The target is a bacterial 4'-phosphopantetheinyl transferase, an enzyme that activates carrier proteins. Its binding site combines a largely nonpolar stretch near the N terminus with neighbouring beta strands.

Target sequence: MTVLPSGGPPSAGSSSRTALPLLIGPTMPDPGDPAWSAWLTDAERAYAAGRRRAAEHLAARRLAKLAALRALDWPGEPPWSDLAVERPGGGRPVLRLGGGLADWCAGQGLGAPGISLTHAAGHAAALAWLAPGEQR

Starting nanobody: QVQLVESGGGLVQAGDSLRLSCAASGRTFSIQAMGWFRQAPGKERERVASIIIKFDSTDYADSVKGRFTISRDNAKRTLYLQMNTLKPEDTAVYYCAANTESLRQYWGQGTQVTVSS

The predicted pose of the binder on its target:
């Protein structure tokens, strides 16, 4: 599969291929549901557990990973263990890539997708966009 | 299905302000999110600011937070970027982008902003 995301102004033929995916979802399973461990890291689950409305925080992080994979046009099953939403210095959330996903992105000149999370009134949303790798 | 046209770029001096506009046409009802990106010569393209329309939720790159403001008019056909306290490092081509329900991203042709020191 040849997926060359163009995360910005197109060169030839790319204007309709780049997604700025937005995923919106209601509260997912209860915060204590073991299913969350399949999608989120221990750190992500611990962060949400310290919050009121924990399900919204959990859902936002799962949606962020899915939105990022959509931006990358990732084929097949999500490689959940290669994705983590972190808050460096307690600041805004960023996506970290690991393992084979990080290698796959680097091989295509891509960095970790940018993400923006929000949640309100029992809903969560995540926006993602492609980020090129380091300068060429 | 969606066409975006940026305007309002130009040559300004450091410390000046500038307001960019992005006029959207076509199937604008399907737009779910919009953003401003910029690319300086020899640098990677970066997101500057974005908005999720349903939530009226804005987000900014750290490098512009507090100086730039993204907004839309009430008709929701024009996206703006108010850029205050401009610096030479803000020099770039600025692009408007939008996504739609089909998960497609549309881009304008860009508008040049040049900030002289």
């Amino acid at each position: 599969m040849t997926v060359l995301p163009s995360g910005g102004p197109p060169s030839a033929g790319s204007s309709s291929r780049t997604a700025l995916p937005l995923l919106i979802g209601p509260t997912m399973p209860d915060p204590g549901d073991p299913a969350w461990s399949a999608w989120l890291t221990d750190a992500e689950r611990a962060y949400a557990a310290g919050r009121r409305r924990a399900a919204e925080h959990l859902a936002a992080r799962r949606l962020a990973k899915l939105a990022a994979l959509r931006a990358l046009d990732w084929p097949g099953e999500p490689p959940w263990s290669d994705l983590a939403v972190e808050r460096p210095g307690g600041g805004r959330p960023v996506l970290r890539l690991g393992g084979g996903l990080a290698d796959w992105c680097a091989g295509q000149g891509l960095g970790a997708p940018g993400i923006s999370l929000t949640h309100a009134a029992g809903h969560a949303a995540a926006l993602a966009w492609l980020a090129p790798g380091e300068q060429r | 299905q969606v066409q975006l046209v940026e305007s309002g770029g130009g040559l300004v001096q450091a410390g000046d302000s500038l307001r960019l506009s992005c006029a959207a046409s076509g199937r604008t009802f399907s737009i779910q999110a919009m953003g401003w990106f910029r690319q300086a010569p020899g640098k990677e393209r970066e997101r500057v600011a974005s908005i999720i329309i349903k939530f009226d939720s804005t987000d900014y790159a750290d490098s512009v937070k507090g100086r730039f403001t993204i907004s839309r008019d009430n008709a929701k056909r024009t996206l703006y970027l108010q850029m205050n306290t401009l610096k030479p490092e803000d020099t770039a081509v600025y692009y408007c982008a939008a996504n739609t329900e089909s998960l497609r991203q549309y881009w304008g042709q860009g508008t040049q902003v040049t900030v002289s020191s």

All structures and binding effects here are computed, not measured, and may be mistaken. Numbering runs sequentially along each chain, without an antibody scheme.

Initially, the binder's CDR3 loop lies along target residues T18 to P21, CDR2 covers the strands, and framework side chains meet target P9, L20 and W129. Each trial mutates the best binder so far, called the reference.

Problem: Trial 1 changes L to M at position 103, in CDR3. Is a colleague right to expect poorer binding?

Solution: Yes, predicted binding is far poorer. L103 rests against target P21 and R70, whereas the variant has no reliable pose. These contacts do not explain so large an effect.

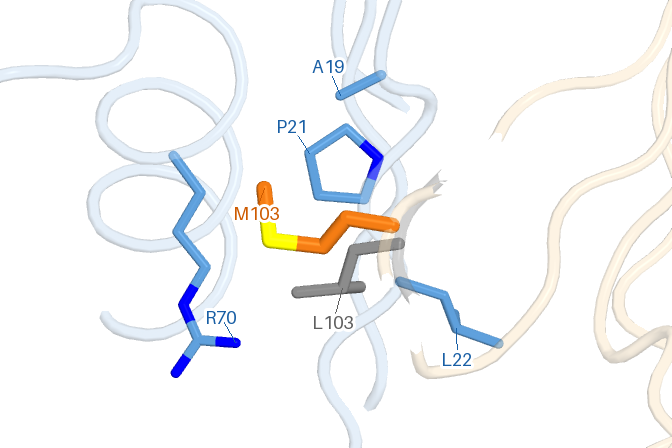
L to M at position 103 near target P21 and R70, with the old side chain gray, the new orange and target residues blue. In every panel, a dashed line is a polar contact in that particular model; the discussion ignores those that don't recur across predictions.

Problem: Trial 2 changes S to D at position 57, L to N at 103 and Q to F at 105. Does complementarity improve?

Solution: Yes, predicted binding improves, and this becomes the reference. In CDR2, D57 keeps serine's contact with target T118. In CDR3, N103 only grazes target L22, L23 and R70, while F105 lies against L20 and P21, where glutamine met T18, A19 and L20. Binder F55 also gains target H119. An aromatic ring plausibly suits the leucine and proline, but no mutation can be credited alone.

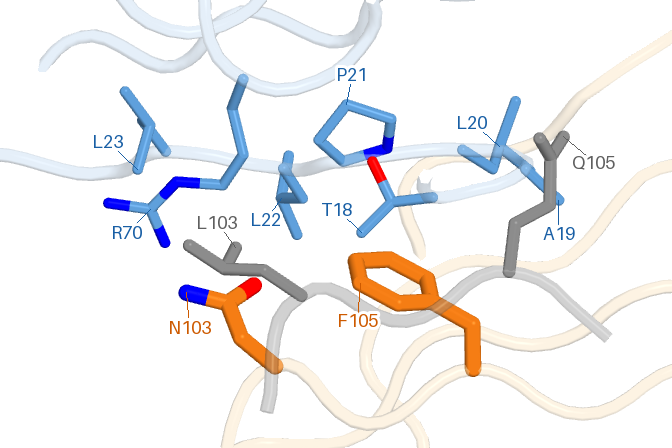
Q to F at position 105 and L to N at 103, with target T18 through L23 and R70.

Problem: Trial 3 combines F to L at position 55, D to R at 59 and N to D at 103. Should this be avoided?

Solution: Yes, predicted binding drops sharply, leaving no dependable pose. In the reference, CDR2's F55 covers target I24, T118 and their neighbours, and D59 forms a salt bridge with target R92. Arginine would turn that attraction into repulsion, though the lost ring or the new charge at 103 may also matter.

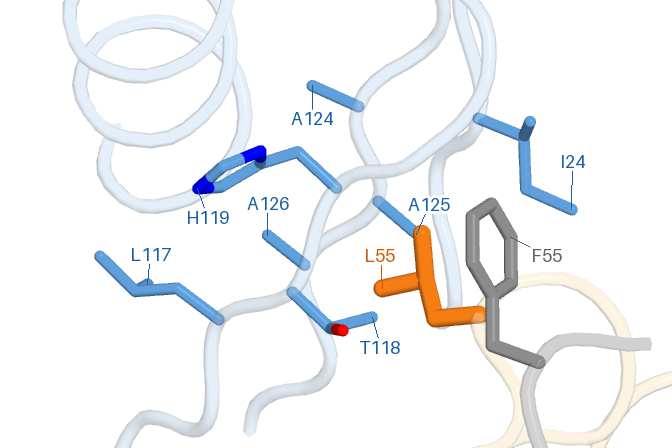
F to L at position 55, overlaid on the reference pose, with target I24, T118 and A125.

Problem: Trial 4 changes D to E at position 59. Is the variant worse at binding?

Solution: Yes, it is predicted to be far worse, with no settled placement. D59 pairs with target R92 and sits against S116. Glutamate keeps the charge but adds a methylene group, suggesting that reach matters here.

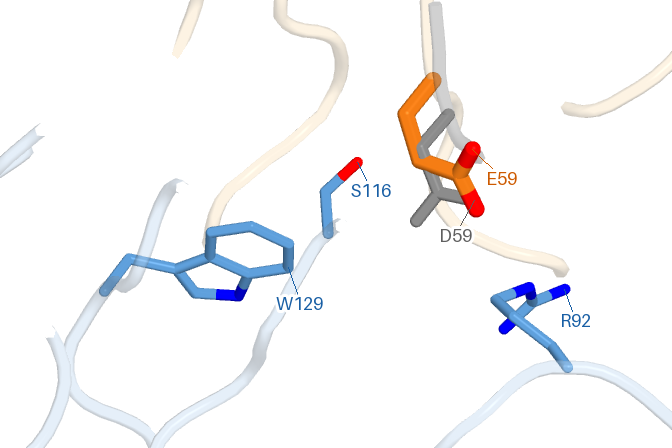
D to E at position 59, with target R92, S116 and W129.

Problem: Trial 5 changes G to N at position 35, S to P at 50 and F to H at 105. A colleague expects weaker binding. Do you agree?

Solution: Yes, computed binding is much weaker, and the pose is uncertain. G35 in CDR1 and S50 in CDR2 both brush target L20, while F105 covers L20 and P21. Proline may distort the binder's backbone, and the other mutations bring polar groups to a nonpolar patch, but their effects cannot be separated.

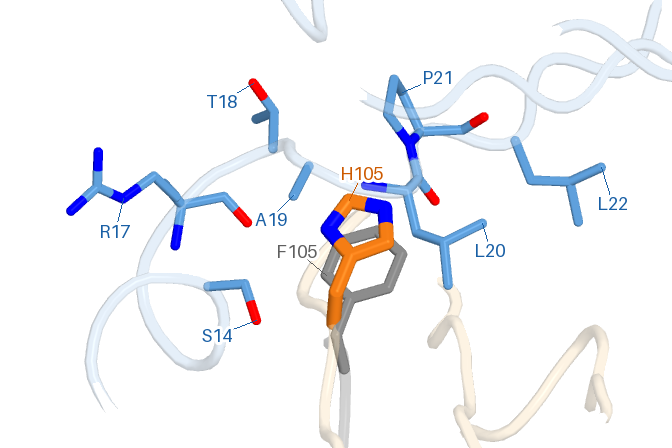
F to H at position 105, with target A19, L20 and P21.

Problem: Trial 6 changes N to L at position 99, N to F at 103 and F to R at 105. Does the interface fit better?

Solution: No, predicted binding worsens greatly, and no convincing complex emerges. In the reference, CDR3's N99 hydrogen-bonds to the backbone of target L20. A leucine side chain cannot do so, while arginine puts charge where F105 meets nonpolar residues. Either could hurt, as could the bulk at 103.

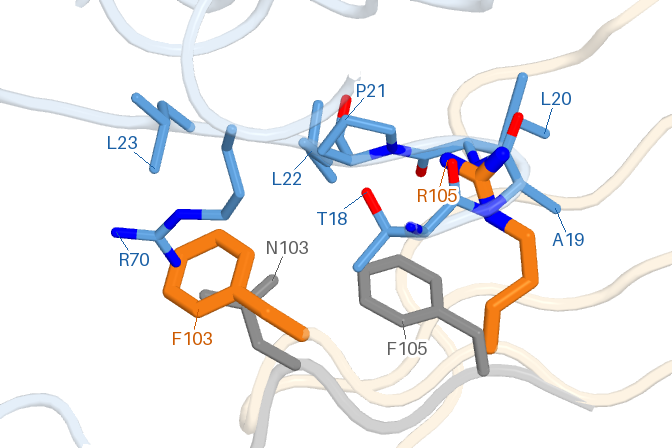
F to R at position 105 and N to F at 103, overlaid on the reference pose, with target L20, P21 and R70.

Problem: Trial 7 changes N to L at position 99 alone. Is this a mutation to avoid?

Solution: Yes, modelled binding falls steeply, again without a reliable pose. This mutation suffices to do the damage. Leucine is close to asparagine in size, so the missing hydrogen bond to target L20 is a likely cause: even a hydrophobic residue has a polar backbone.

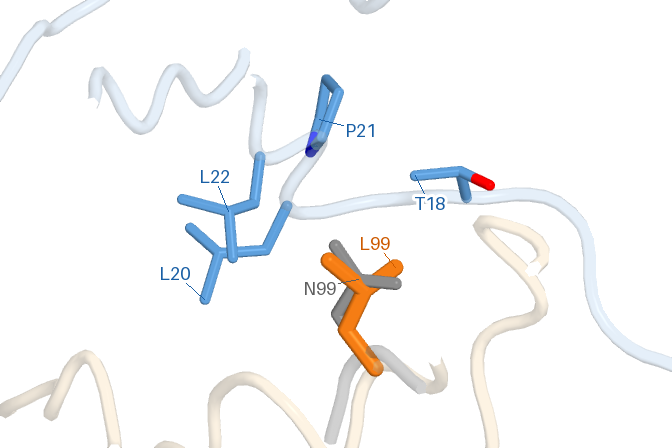
N to L at position 99, with target L20, P21 and L22.

Problem: Trial 8 changes G to Y at position 35. Does the variant bind less well than the reference?

Solution: Yes, far less well in the prediction. Glycine makes only glancing contact with target L20, and the tyrosine variant cannot be placed with confidence. Its large ring probably exceeds the available space.

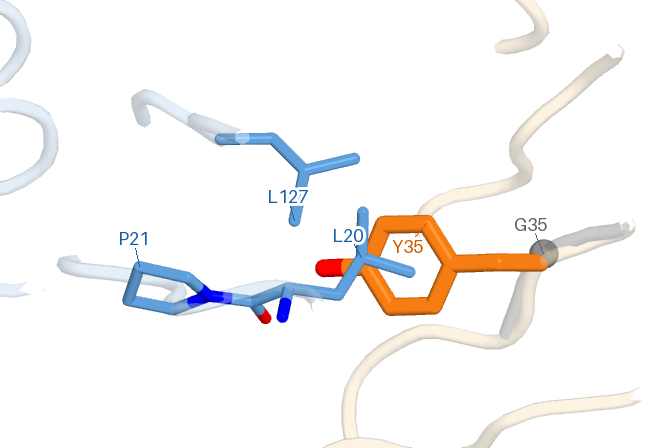
G to Y at position 35, overlaid on the reference pose, with target L20, P21 and L127.

Problem: Trial 9 changes Q to I at position 32, M to Y at 34 and N to V at 99. Is a colleague right to suspect a loss of binding?

Solution: Yes, a large loss is predicted, with no clear pose. In the reference's CDR1, Q32 contacts target L22 and M34 skims L20. Valine at 99 removes the hydrogen-bonding amide, consistent with trial 7, although the CDR1 mutations may contribute.

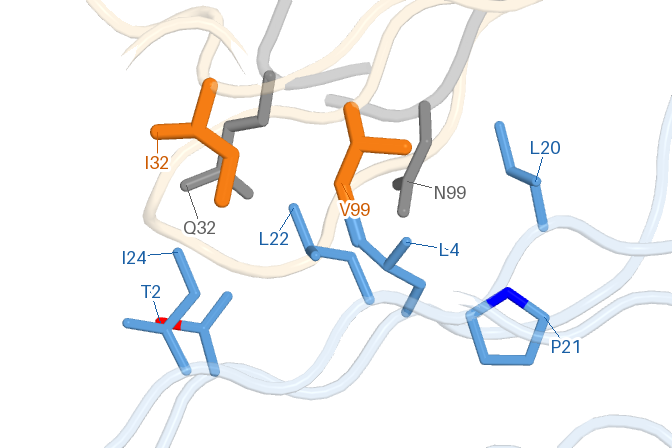
N to V at position 99 and Q to I at 32, with target L20, L22 and I24.

Problem: Trial 10 changes T to V at position 100, N to L at 103 and F to Q at 105. Is complementarity improved?

Solution: No, predicted binding worsens. Neither residue at 100 touches the target consistently. L103 rests on target R70, and Q105 trades the ring's packing on L20 and P21 for contact with T18 and A19, plus hydrogen bonds to the A19 and L20 backbone. Those bonds may be worth less than the packing, but three simultaneous mutations leave this uncertain.

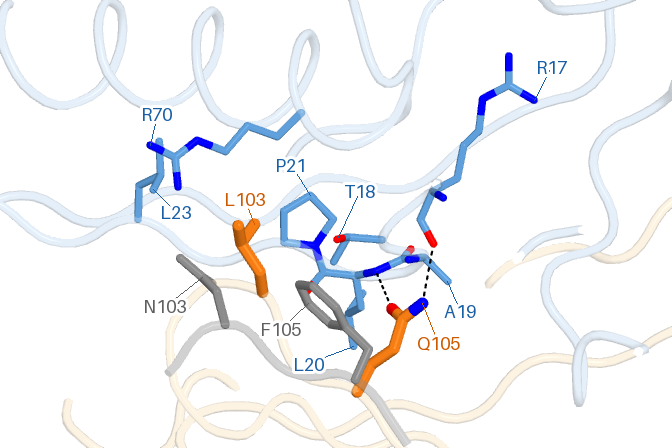
F to Q at position 105 and N to L at 103, with target T18 through P21 and R70.

Problem: Trial 11 changes A to W at position 33, in CDR1. Should it be avoided?

Solution: Yes, expected binding drops heavily. Alanine's methyl group sits against target L22, while tryptophan yields no trustworthy pose. Crowding by the much larger indole is a reasonable explanation.

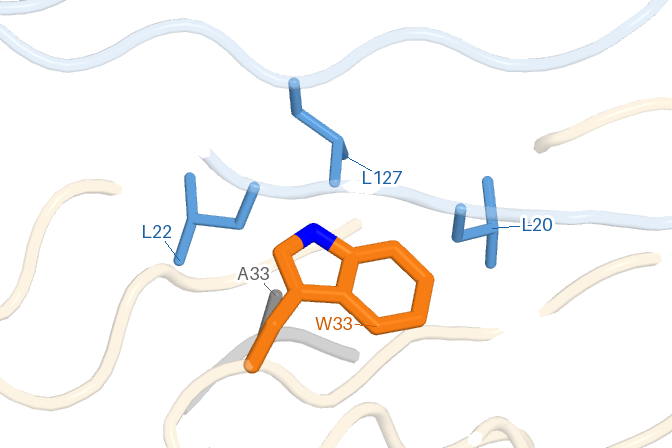
A to W at position 33, with target L20, L22 and L127.

Problem: Trial 12 changes K to S at position 54, N to D at 99 and N to R at 103. Is this a poorer binder?

Solution: Yes, it is predicted to be much poorer, and its placement is unresolved. Binder K54, in CDR2, only grazes target I24, and N103 is similarly peripheral. Suspicion falls on D99, whose charged side chain cannot donate a hydrogen bond to target L20, but it is not tested alone.

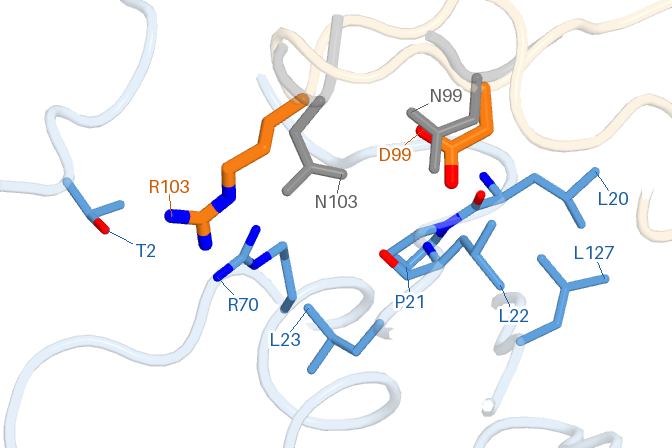
N to R at position 103 and N to D at 99, overlaid on the reference pose, with target L20, L22 and R70.

Problem: Trial 13 changes G to R at position 35, I to L at 52 and D to Y at 59. A colleague thinks binding suffers. What is your opinion?

Solution: The prediction agrees: binding suffers badly, with no credible pose. Tyrosine cannot keep the salt bridge to target R92, arginine brings a long, charged chain toward L20, and leucine reshapes a CDR2 side chain that meets target L22 and L127. Any of these could be responsible.

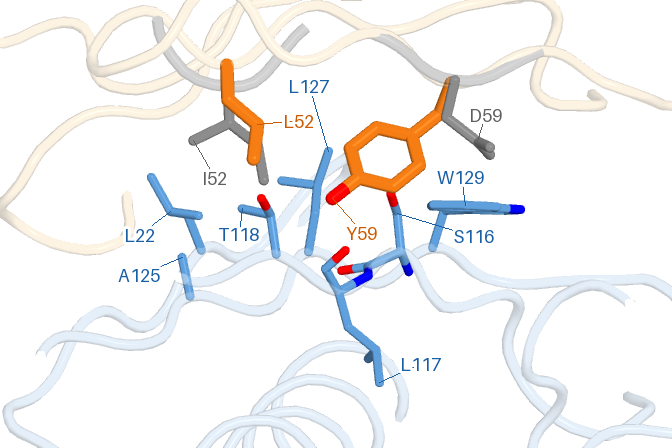
I to L at position 52 and D to Y at 59, overlaid on the reference pose, with target L22, S116 and L127.

Problem: Trial 14 changes G to V at position 35. Do the surfaces match better?

Solution: Yes, predicted binding improves greatly, and this becomes the reference. Valine packs against target L20, which glycine scarcely reaches, apparently filling a gap too small for tyrosine.

The pose also shifts. Binder A33 gains target L127, F55 gains target H123, and framework R45 hydrogen-bonds to the backbone of target R17. Binder I52 leaves target L127, and binder K65 is no longer near the similarly charged target R92. These rearrangements may share in the benefit.

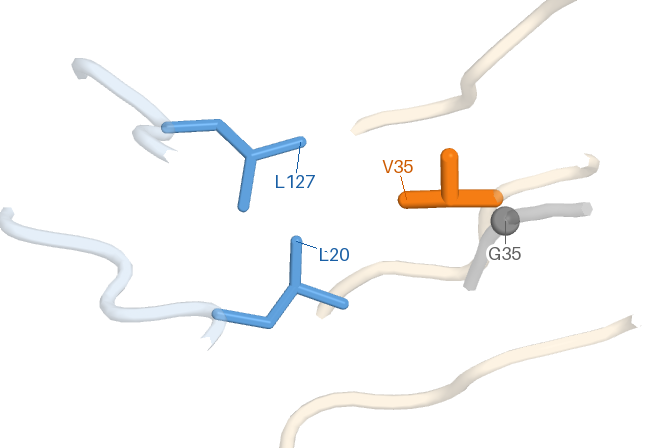
G to V at position 35, with target L20 and L127.

Problem: Trial 15 changes F to S at position 55. Is this best avoided?

Solution: Yes, computed binding plunges, and no dependable pose remains. F55 spreads across target I24, T118 to A120 and H123 to A125. Small, polar serine presumably cannot cover that broad strand surface.

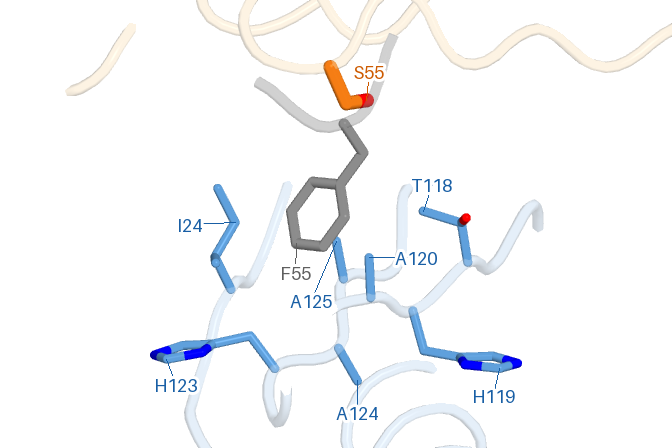
F to S at position 55, overlaid on the reference pose, with target I24, T118, H123 and A125.

Problem: Trial 16 changes F to I at position 55. Is binding worse than in the reference?

Solution: Yes, predicted binding is far worse. Isoleucine only brushes target T118, A120, A121, H123 and A125. Binder A33 loses target L127, D59 loses its packing against target S116, and binder K65 again approaches target R92. Hydrophobicity alone seems insufficient without the broad, flat ring.

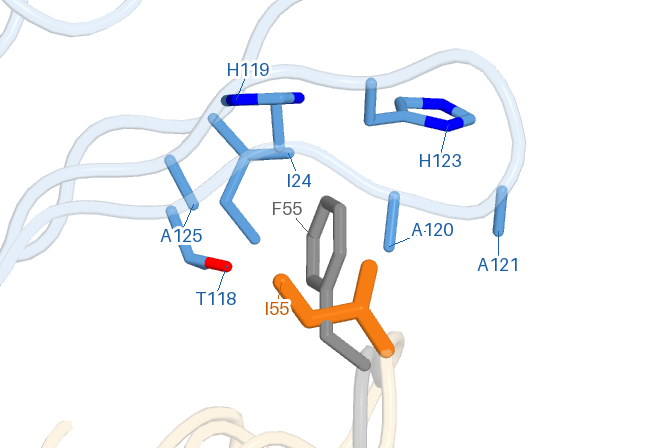
F to I at position 55, with target I24, T118, A120, H123 and A125.

The best design comes from trial 14. It carries G to V at position 35, S to D at 57, L to N at 103 and Q to F at 105. Its interface is modelled with confidence, and it is predicted to bind far better than the start.

Final sequence: QVQLVESGGGLVQAGDSLRLSCAASGRTFSIQAMVWFRQAPGKERERVASIIIKFDDTDYADSVKGRFTISRDNAKRTLYLQMNTLKPEDTAVYYCAANTESNRFYWGQGTQVTVSS

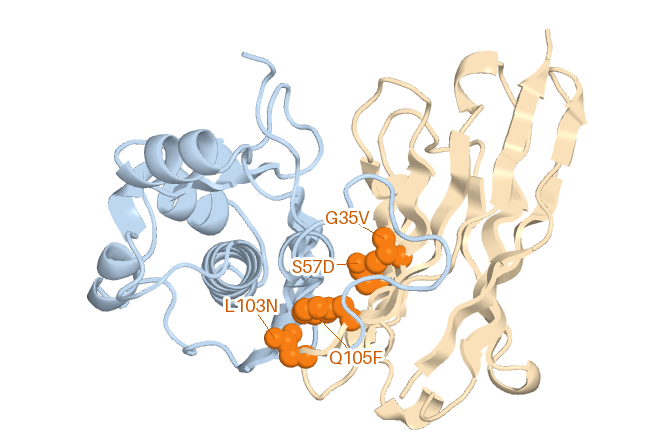
The whole final complex, with the target pale blue, the binder pale orange and side chains that differ from the start as orange spheres.

The predictions favor closely fitted nonpolar packing around target L20, supplied by a compact valine at binder position 35 and the rings of F37 and F105. On the strands, they favor a small residue at binder position 33 and phenylalanine at 55. Binder I52, Y95 and W107 add packing, though none is tested alone.

The favored polar contacts are specific: asparagine at 99 for the backbone of target L20, and aspartate at 59 for target R92 and S116. Binder D57 hydrogen-bonds to target T118, but its benefit, like that of N103 and F105, is seen only in combination.

The predictions argue against large rings at 33 or 35, replacing the ring at 55, lengthening the acid at 59, removing the amide at 99, and methionine at 103. At this site, matching charge or hydrophobicity appears useful only when size and shape match too.